Reshaping a minibinder for a Lachnospiraceae ligase subunit

The target is D-alanine--poly(phosphoribitol) ligase subunit 2 from a Lachnospiraceae bacterium: MKKMKQVHLEDITRLLKEIQPLGNYEKDTPLYESGYVDSLTIFGRVLPELEKTYGIKVEPPELIPENFETPAAILKYLECKLS

The starting design is a 94-residue minibinder: MSREELSRLIDRLMEWLEALRKFVRREMRRKPSPELERLEKAVDAAQKAARRLRKRPDSEDIEELIKELDADVRAVPKAFSAYNRIVAAEDAND

The two are predicted to dock like this:
């Protein structure tokens, strides 16, 4: 695994599109509530793929909606983890 | 979604839930609270739902089982957010 030096919103939305192609993902799309991805998909596919792609570990105290409720939130979370 | 894809997804979810359960047990030893108890119950319910789905991947009511799992999993971050608010309040008072 290799840390990315910079992460962009497009990287996040592309990942989400690969996981659920029927979704429309913009910076503020409410992932938990939109119906495009369910919580099972977020915990079972999205989070593990982020860990693998960016070489990070999502710690239990970080598993809160504010960090993962939108692609913008995920971007901000990743920027913090990679700084 | 194939049976194999569903199985892998459930396994990854179970890994997350188990890590969170270990965190909750450590925190309960340090400073028990009703919020931690609710979080523990939410994690337990999600694990039970995931195990039920894993045992019956070919069930005629698989869609219903997936909806039940999703509902239980959604409760976990909500309970965690409630716990984090208590922790944040305690840090502000230190």
């Amino acid at each position: 695994m290799k840390k990315m030096k910079q992460v962009h919103l497009e990287d996040i939305t592309r990942l989400l599109k690969e996981i659920q192609p029927l979704g429309n993902y913009e910076k503020d799309t409410p992932l938990y509530e939109s119906g495009y991805v369910d919580s099972l998909t977020i915990f079972g596919r999205v989070l593990p793929e982020l860990e693998k792609t960016y070489g990070i570990k999502v710690e239990p105290p970080e598993l809160i909606p504010e960090n993962f409720e939108t692609p913008a939130a995920i971007l901000k979370y990743l920027e913090c983890k990679l700084s | 979604m194939s049976r194999e894809e569903l199985s892998r997804l459930i396994d990854r979810l179970m890994e997350w839930l188990e890590a969170l359960r270990k965190f909750v047990r450590r925190e309960m030893r340090r400073k028990p609270s009703p919020e931690l108890e609710r979080l523990e119950k939410a994690v337990d319910a999600a694990q039970k739902a995931a195990r039920r789905l894993r045992k019956r991947p070919d069930s005629e009511d698989i869609e219903e089982l997936i909806k039940e799992l999703d509902a239980d999993v959604r409760a976990v971050p909500k309970a965690f957010s409630a716990y984090n608010r208590i922790v944040a309040a305690e840090d502000a008072n230190d």

The site on the target is mostly helical and largely nonpolar. One stretch presents L40, F43, G44, L47 and P48, and another presents P60, P61 and P65, along with the loop residues L63 and I64. Y32 and the polar D38, S39, R45 and E66 also belong to the site. The binder faces this surface with helices 1 and 3.

Every structure and binding effect here is a model's informed guess, computed rather than measured. All substitutions are in the binder, and each mutant is compared with the working design, the best one up to that point.

Q: Binder L9, on helix 1, rests against target L40 and G44. What does L9Q do?

A: It is predicted to be neutral, and L9 stays. Glutamine keeps both contacts and also reaches target R45, so this spot seems to tolerate a polar tip.

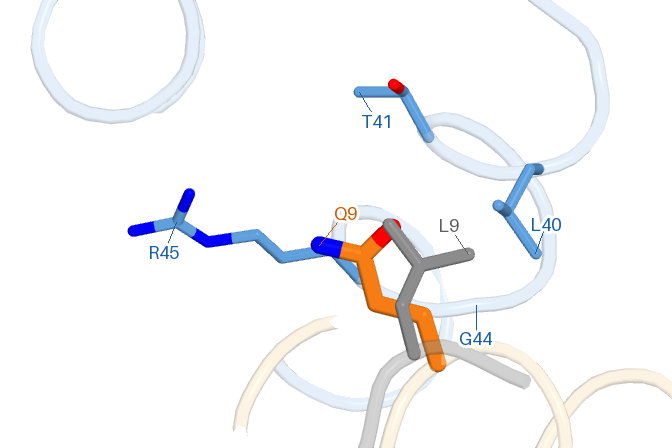
L9Q beside target L40, G44 and R45, with the old side chain gray, the new one orange and the target's residues blue. Throughout, dashed lines are the polar contacts of just the one model drawn; some don't hold up in repeat predictions, and the text doesn't count them.

Q: Binder L9 and L69 both touch target L40, while D70 hydrogen-bonds to the target's S39 backbone and sits near the like-charged D38. How do L9I, L69Q and D70N fare together?

A: The mutant underperforms in silico and has no reliable binding pose. Any relief of charge repulsion may be outweighed by poorer packing around L40, but the substitutions cannot be judged separately.

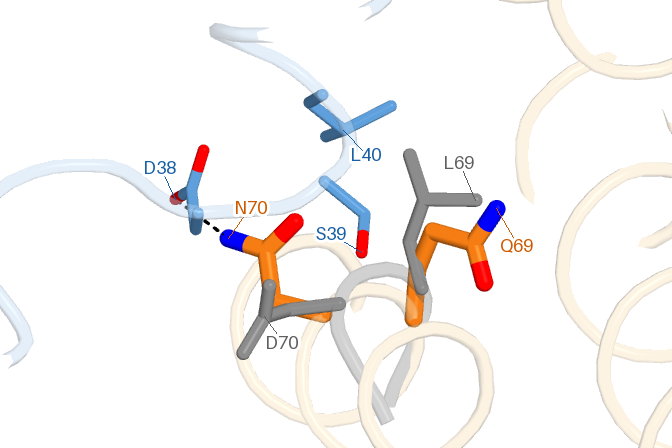
D70N and L69Q near target D38, S39 and L40.

Q: Binder R12, on helix 1, lies against target P48. What happens with R12M?

A: Predicted affinity is lower, and the model cannot place the binder with confidence. Methionine removes the charge while staying long and flexible, but there are no dependable contacts to explain the loss.

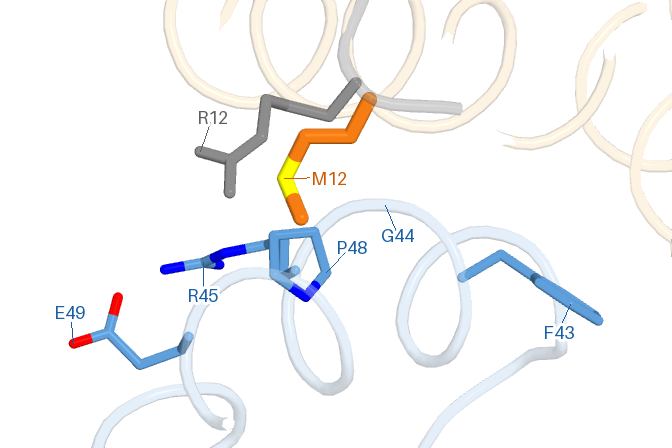
R12M laid onto the earlier design's pose, near target G44, R45 and P48.

Q: Along helix 1, L9 touches target L40 and G44, R12 touches P48, and L13 grazes L40 and F43. What about L9I, R12A and L13D?

A: This is a poorer predicted binder, again with an uncertain pose. An aspartate beside nonpolar L40 and F43 is a plausible culprit, since burying a charge is costly, though either other change could contribute.

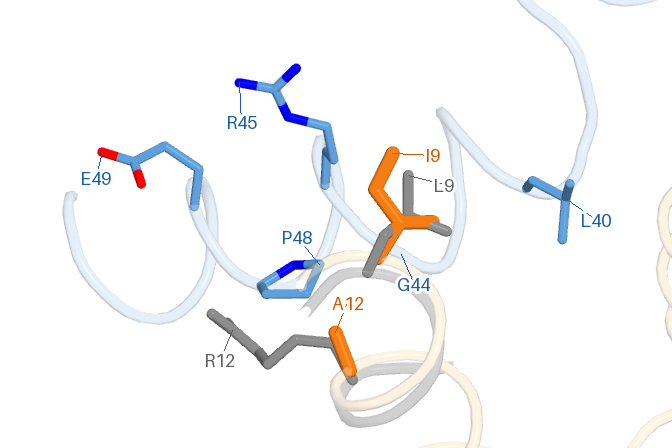
L9I and R12A near target L40, G44 and P48.

Q: Binder A19 only brushes target P60, while V73 on helix 3 sits against S39 and F43. What comes of A19G with V73N?

A: The pair is computed to be unfavorable, and no trustworthy pose emerges. Glycine tends to weaken helices, and asparagine is a poor partner for a phenyl ring, so either could be responsible.

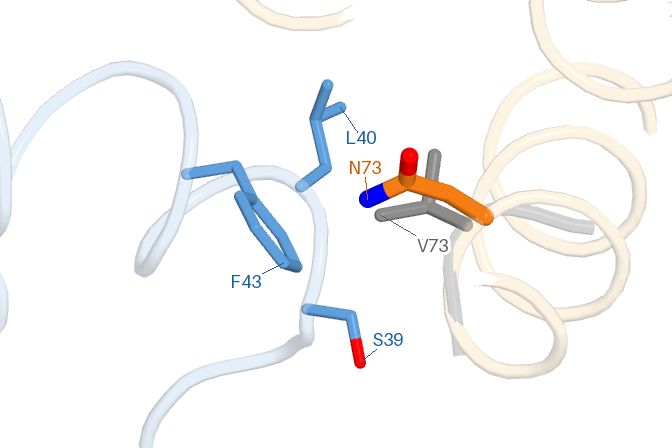
V73N laid onto the earlier design's pose, near target S39, L40 and F43.

Q: Binder L69, on helix 3, contacts target L40. Does L69I alone matter?

A: Predicted affinity is about the same, and the substitution is not kept. Isoleucine still meets L40, now joined by binder I66, while contacts with target P60, P61 and F43 slip elsewhere. The gains and losses may cancel.

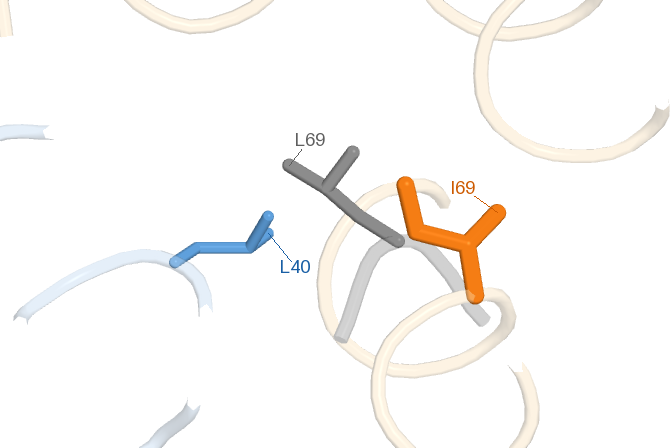
L69I next to target L40.

Q: Binder R74 hydrogen-bonds to the backbone of target Y32, and P77 touches Y32, F43 and P65. What do R74V and P77F do?

A: The mutant performs on a par in silico, so the starting design stands. F77 lies against target F43, I64 and P65, while V74 gives up the hydrogen bond and hardly reaches S39. New nonpolar packing may offset the lost bond.

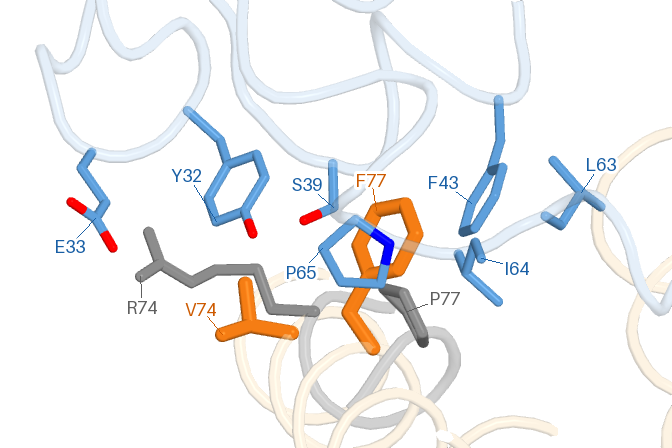
P77F and R74V among target Y32, S39, F43, I64 and P65.

Q: Binder L20, on helix 1, presses on target P60. What is the effect of L20A?

A: Predicted affinity is much higher, and this mutant becomes the working design. Alanine scarcely touches P60, but binder E5 gains a salt bridge with target R45, R74 packs against Y32, and S81 reaches I64. Binder D70 also sheds its like-charge clash with D38, although P77 loses Y32 and F43. Removing bulk probably lets the whole binder settle differently.

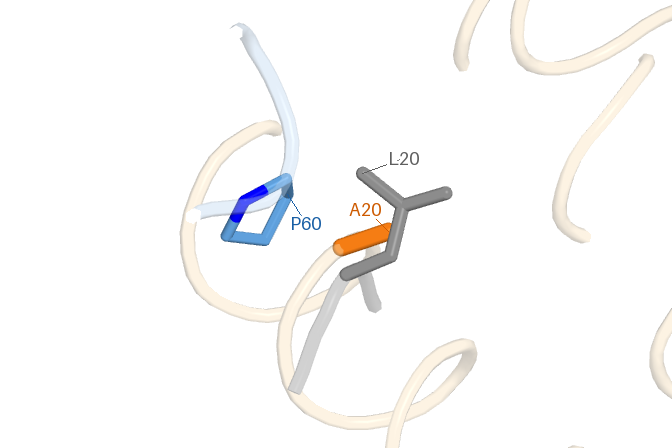
L20A opposite target P60.

Q: Binder D70 now touches target D38 and hydrogen-bonds to S39 through both side chain and backbone, while F80 covers P60 and P61. How does D70S with F80L do?

A: It underperforms badly in silico. S70 keeps part of the bonding to target S39 but loses the bond to its backbone, and L80 trades P60 for L63 and I64. Binder E5 also loses its salt bridge. Weaker polar anchoring may be the cause, though neither change is tested alone.

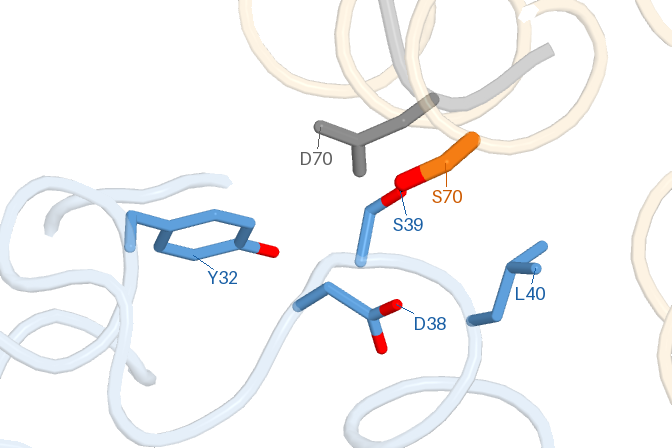
D70S near target D38, S39 and L40.

Q: On helix 3, L69 touches target L40, S81 touches I64 and hydrogen-bonds to E66, and N84 bonds to the P61 backbone. What about L69I, S81F and N84F?

A: The set is predicted to be strongly deleterious. F81 lies on target I64, P65 and E66, and F84 on P61, but neither ring can supply the old hydrogen bonds. I69 loses steady contact, and D70 loses a backbone bond to target S39. The added nonpolar surface apparently cannot make up for these losses.

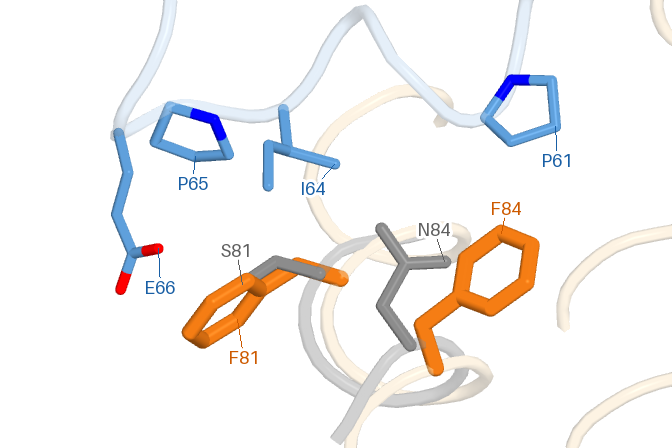
S81F and N84F against target P61, I64, P65 and E66.

Q: Binder R12 touches target G44 and P48, F80 covers P60 and P61, and S81 meets I64 and E66. What follows from R12V, F80M and S81K?

A: This mutant outperforms the working design in silico, and all three substitutions carry forward. V12 sits on target G44, and M80 keeps both prolines while adding I64. K81 runs along I64 and P65 to form a salt bridge with E66. Lysine's greasy stem and charged tip seem well matched to this edge, but the credit belongs to the set.

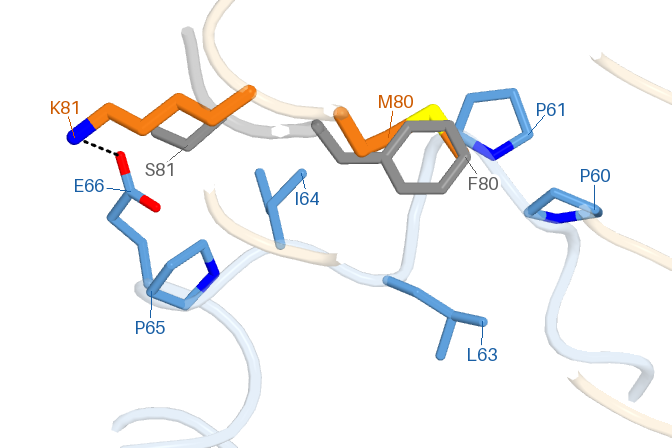
F80M and S81K near target P60, P61, I64, P65 and E66.

Q: Binder W16 hydrogen-bonds to the target's F43 backbone and touches F43, L47, E51 and V58, while P77 meets I64 and P65. How do W16L and P77L fare?

A: The result is a better predicted binder and the new working design. Both leucines contact target F43 and L63, and L77 keeps I64 and P65. Binder V12 also reaches target P48, and M80 reaches L63. The pair probably builds a snugger hydrophobic core, and replacing proline may steady helix 3.

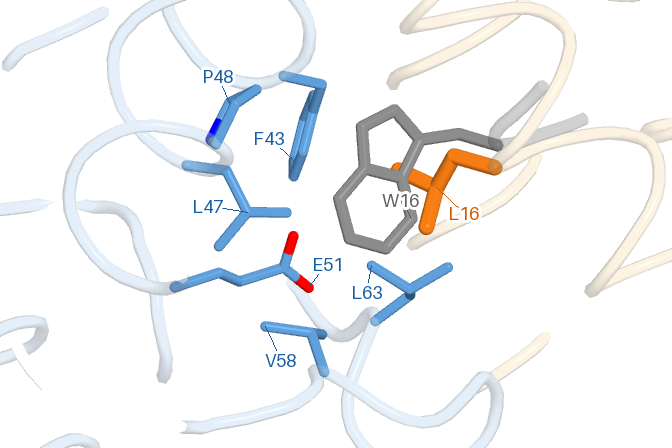
W16L among target F43, L47, E51, V58 and L63.

Q: Binder K67, on helix 3, has no lasting contact with the target. What does K67R change?

A: It is computed to be neutral and is not adopted. Arginine keeps the charge and likewise finds no steady partner, which likely explains the indifference.

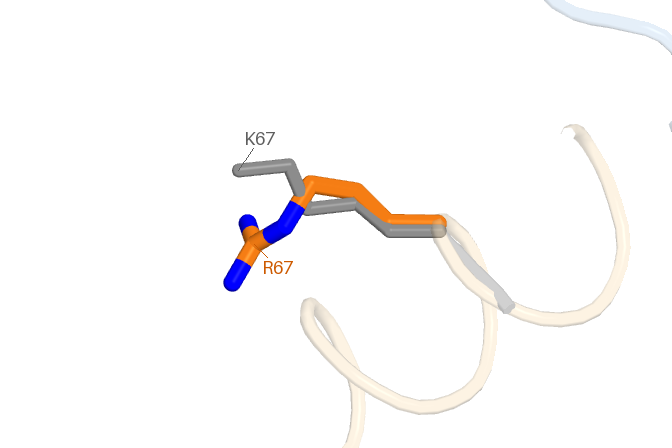
K67R, with no target residue close enough to be drawn.

Q: On helix 1, L16 touches target F43 and L63, A19 skims P60, and F23 rests on P60 and P61. What about L16F, A19D and F23Y?

A: Predicted affinity holds about level, so the working design stays. F16 leaves target L63 but spreads over F43, L47, P48, E51 and V58. D19 forms a salt bridge with target K57, and Y23 keeps both prolines. The contacts do not explain why the extra reach brings no gain.

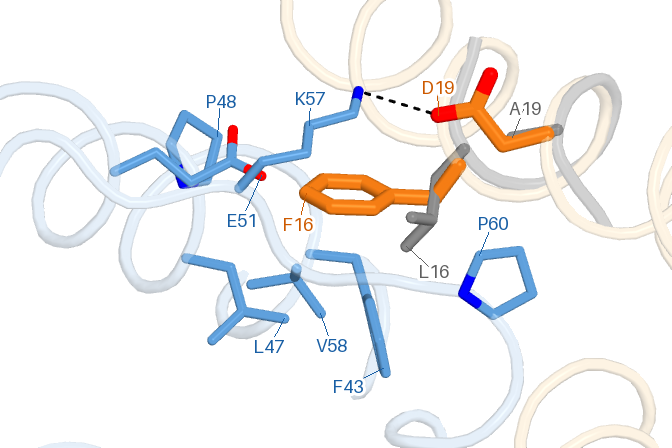
L16F and A19D near target F43, L47, E51, K57 and V58.

Q: Binder L16 and L77 share target F43 and L63, and K81 pairs with E66. What happens with L16R, L77N and K81Q?

A: The combination is predicted to be deleterious. R16 bonds to the target's F43 backbone and forms a salt bridge with E51, but leaves L63. N77 loses I64, and Q81 loses the E66 salt bridge. Polar groups in the hydrophobic core, together with the lost charge pair, probably cost more than R16 recovers.

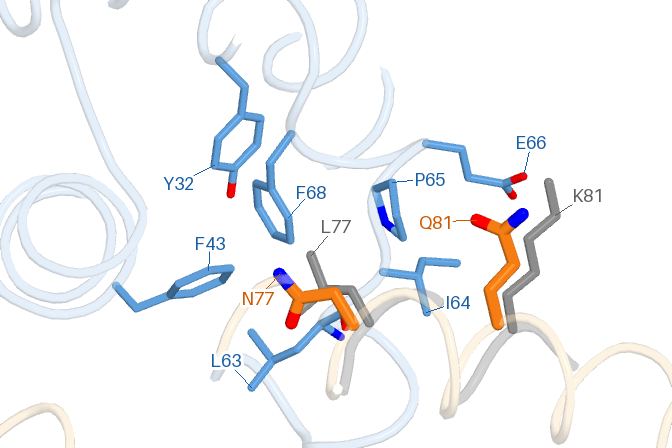
L77N and K81Q near target F43, L63, I64, P65 and E66.

Q: Binder K22 makes no steady target contact, and its neighbor F23 lies on target P60 and P61. How does K22D with F23W do?

A: The two designs are evenly matched in silico, and neither substitution is kept. D22 stays clear of the target, and W23 covers the same prolines. Aromatic rings stack well on proline, and ring size seems to matter little here.

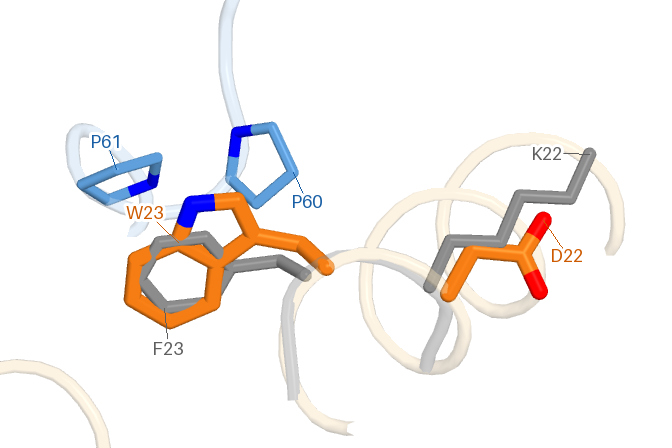
F23W and K22D, with target P60 and P61.

Q: Binder E5 pairs with target R45, V12 touches G44 and P48, and L77 meets F43, L63, I64 and P65. What do E5Q, V12L and L77V do?

A: Predicted affinity is far lower. Q5 cannot form the salt bridge, L12 loses target G44, and the shorter V77 no longer reaches L63. Each loss could plausibly contribute.

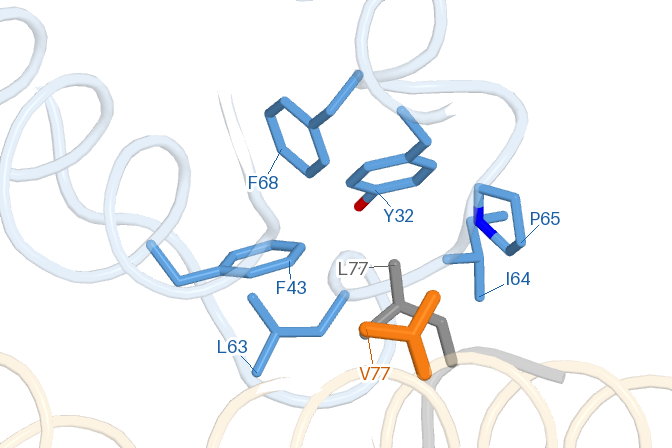
L77V near target F43, L63, I64 and P65.

Q: Binder L77 sits among target F43, L63, I64 and P65. What does L77W do by itself?

A: It is computed to be highly unfavorable. Tryptophan reaches target S39 and I42 but loses L63. Binder M80 loses L63 too, K81 loses I64, the E5 salt bridge breaks, and D70 again crowds the like-charged D38. The large ring probably pushes the binder out of register.

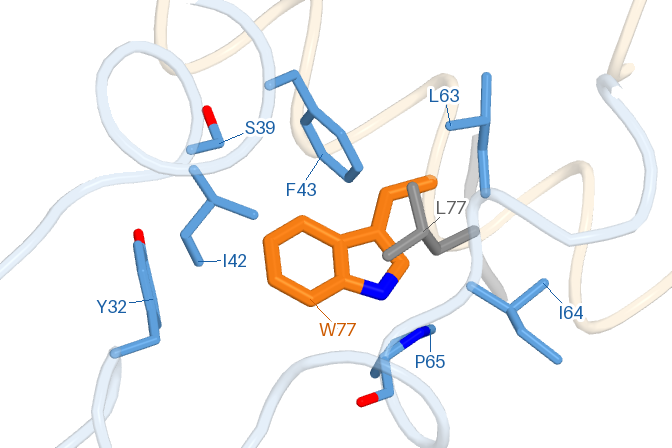
W77 from the L77W substitution among target S39, I42, F43, L63, I64 and P65.

Q: Binder V12 touches target G44 and P48, and L77 touches F43, L63, I64 and P65. What about V12I with L77Y?

A: The mutant is a much poorer predicted binder. I12 keeps valine's contacts, while Y77 gains target Y32 and loses L63. Binder M80 also loses L63, and L13 loses L40. The resemblance to L77W points to the tyrosine, though it is not tested alone.

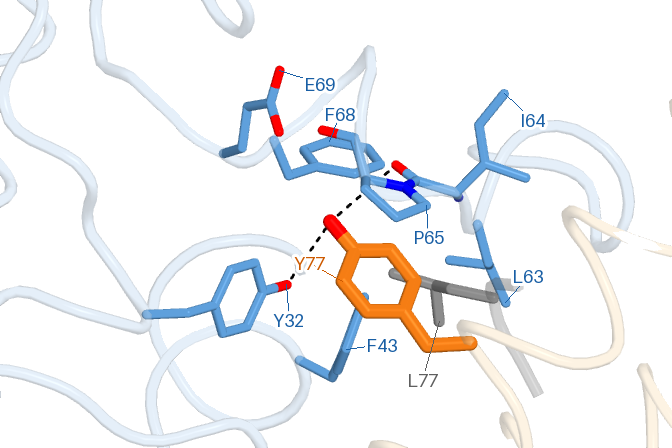
L77Y near target Y32, F43, L63, I64 and P65.

The best design overall carries R12V, W16L, L20A, P77L, F80M and S81K. Its predicted affinity is far higher than that of the start, and its interface is modelled with confidence: MSREELSRLIDVLMELLEAARKFVRREMRRKPSPELERLEKAVDAAQKAARRLRKRPDSEDIEELIKELDADVRAVLKAMKAYNRIVAAEDAND

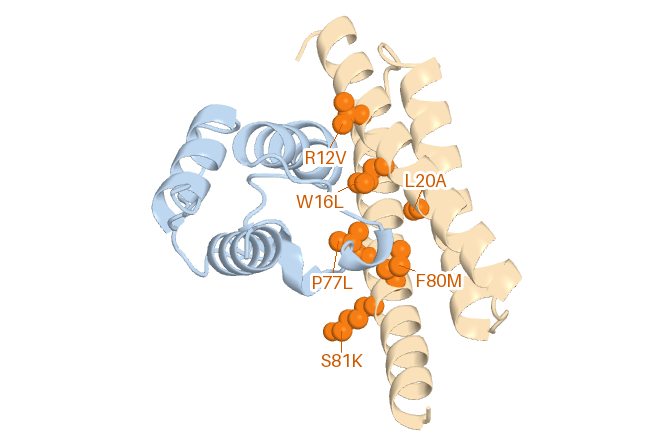
The final complex, with the target pale blue, the binder pale orange and the side chains that differ from the start as orange spheres.

The predictions favor a well-fitted hydrophobic core over target F43, L63 and I64, built from binder V73, L16, L77 and M80. Position 77 looks especially sensitive: once leucine is there, tryptophan is strongly disfavored, and mutants containing tyrosine, valine or asparagine also fall behind. Position 16 appears to accept leucine or an aromatic ring. Near target P60 and P61, the predictions favor a small residue at binder position 20, the clearest single gain, and tolerate several aromatics at 23. Binder L9, V12 and L13 cover the target's L40, G44 and P48.

Around this core, the favored design pairs binder E5 with target R45, K81 with E66, D70 with S39, and N84 with the P61 backbone, while R74 rests on Y32. The modelled results argue against trading away these polar partners, putting polar groups against target F43, or adding bulk that pulls the binder off target L63.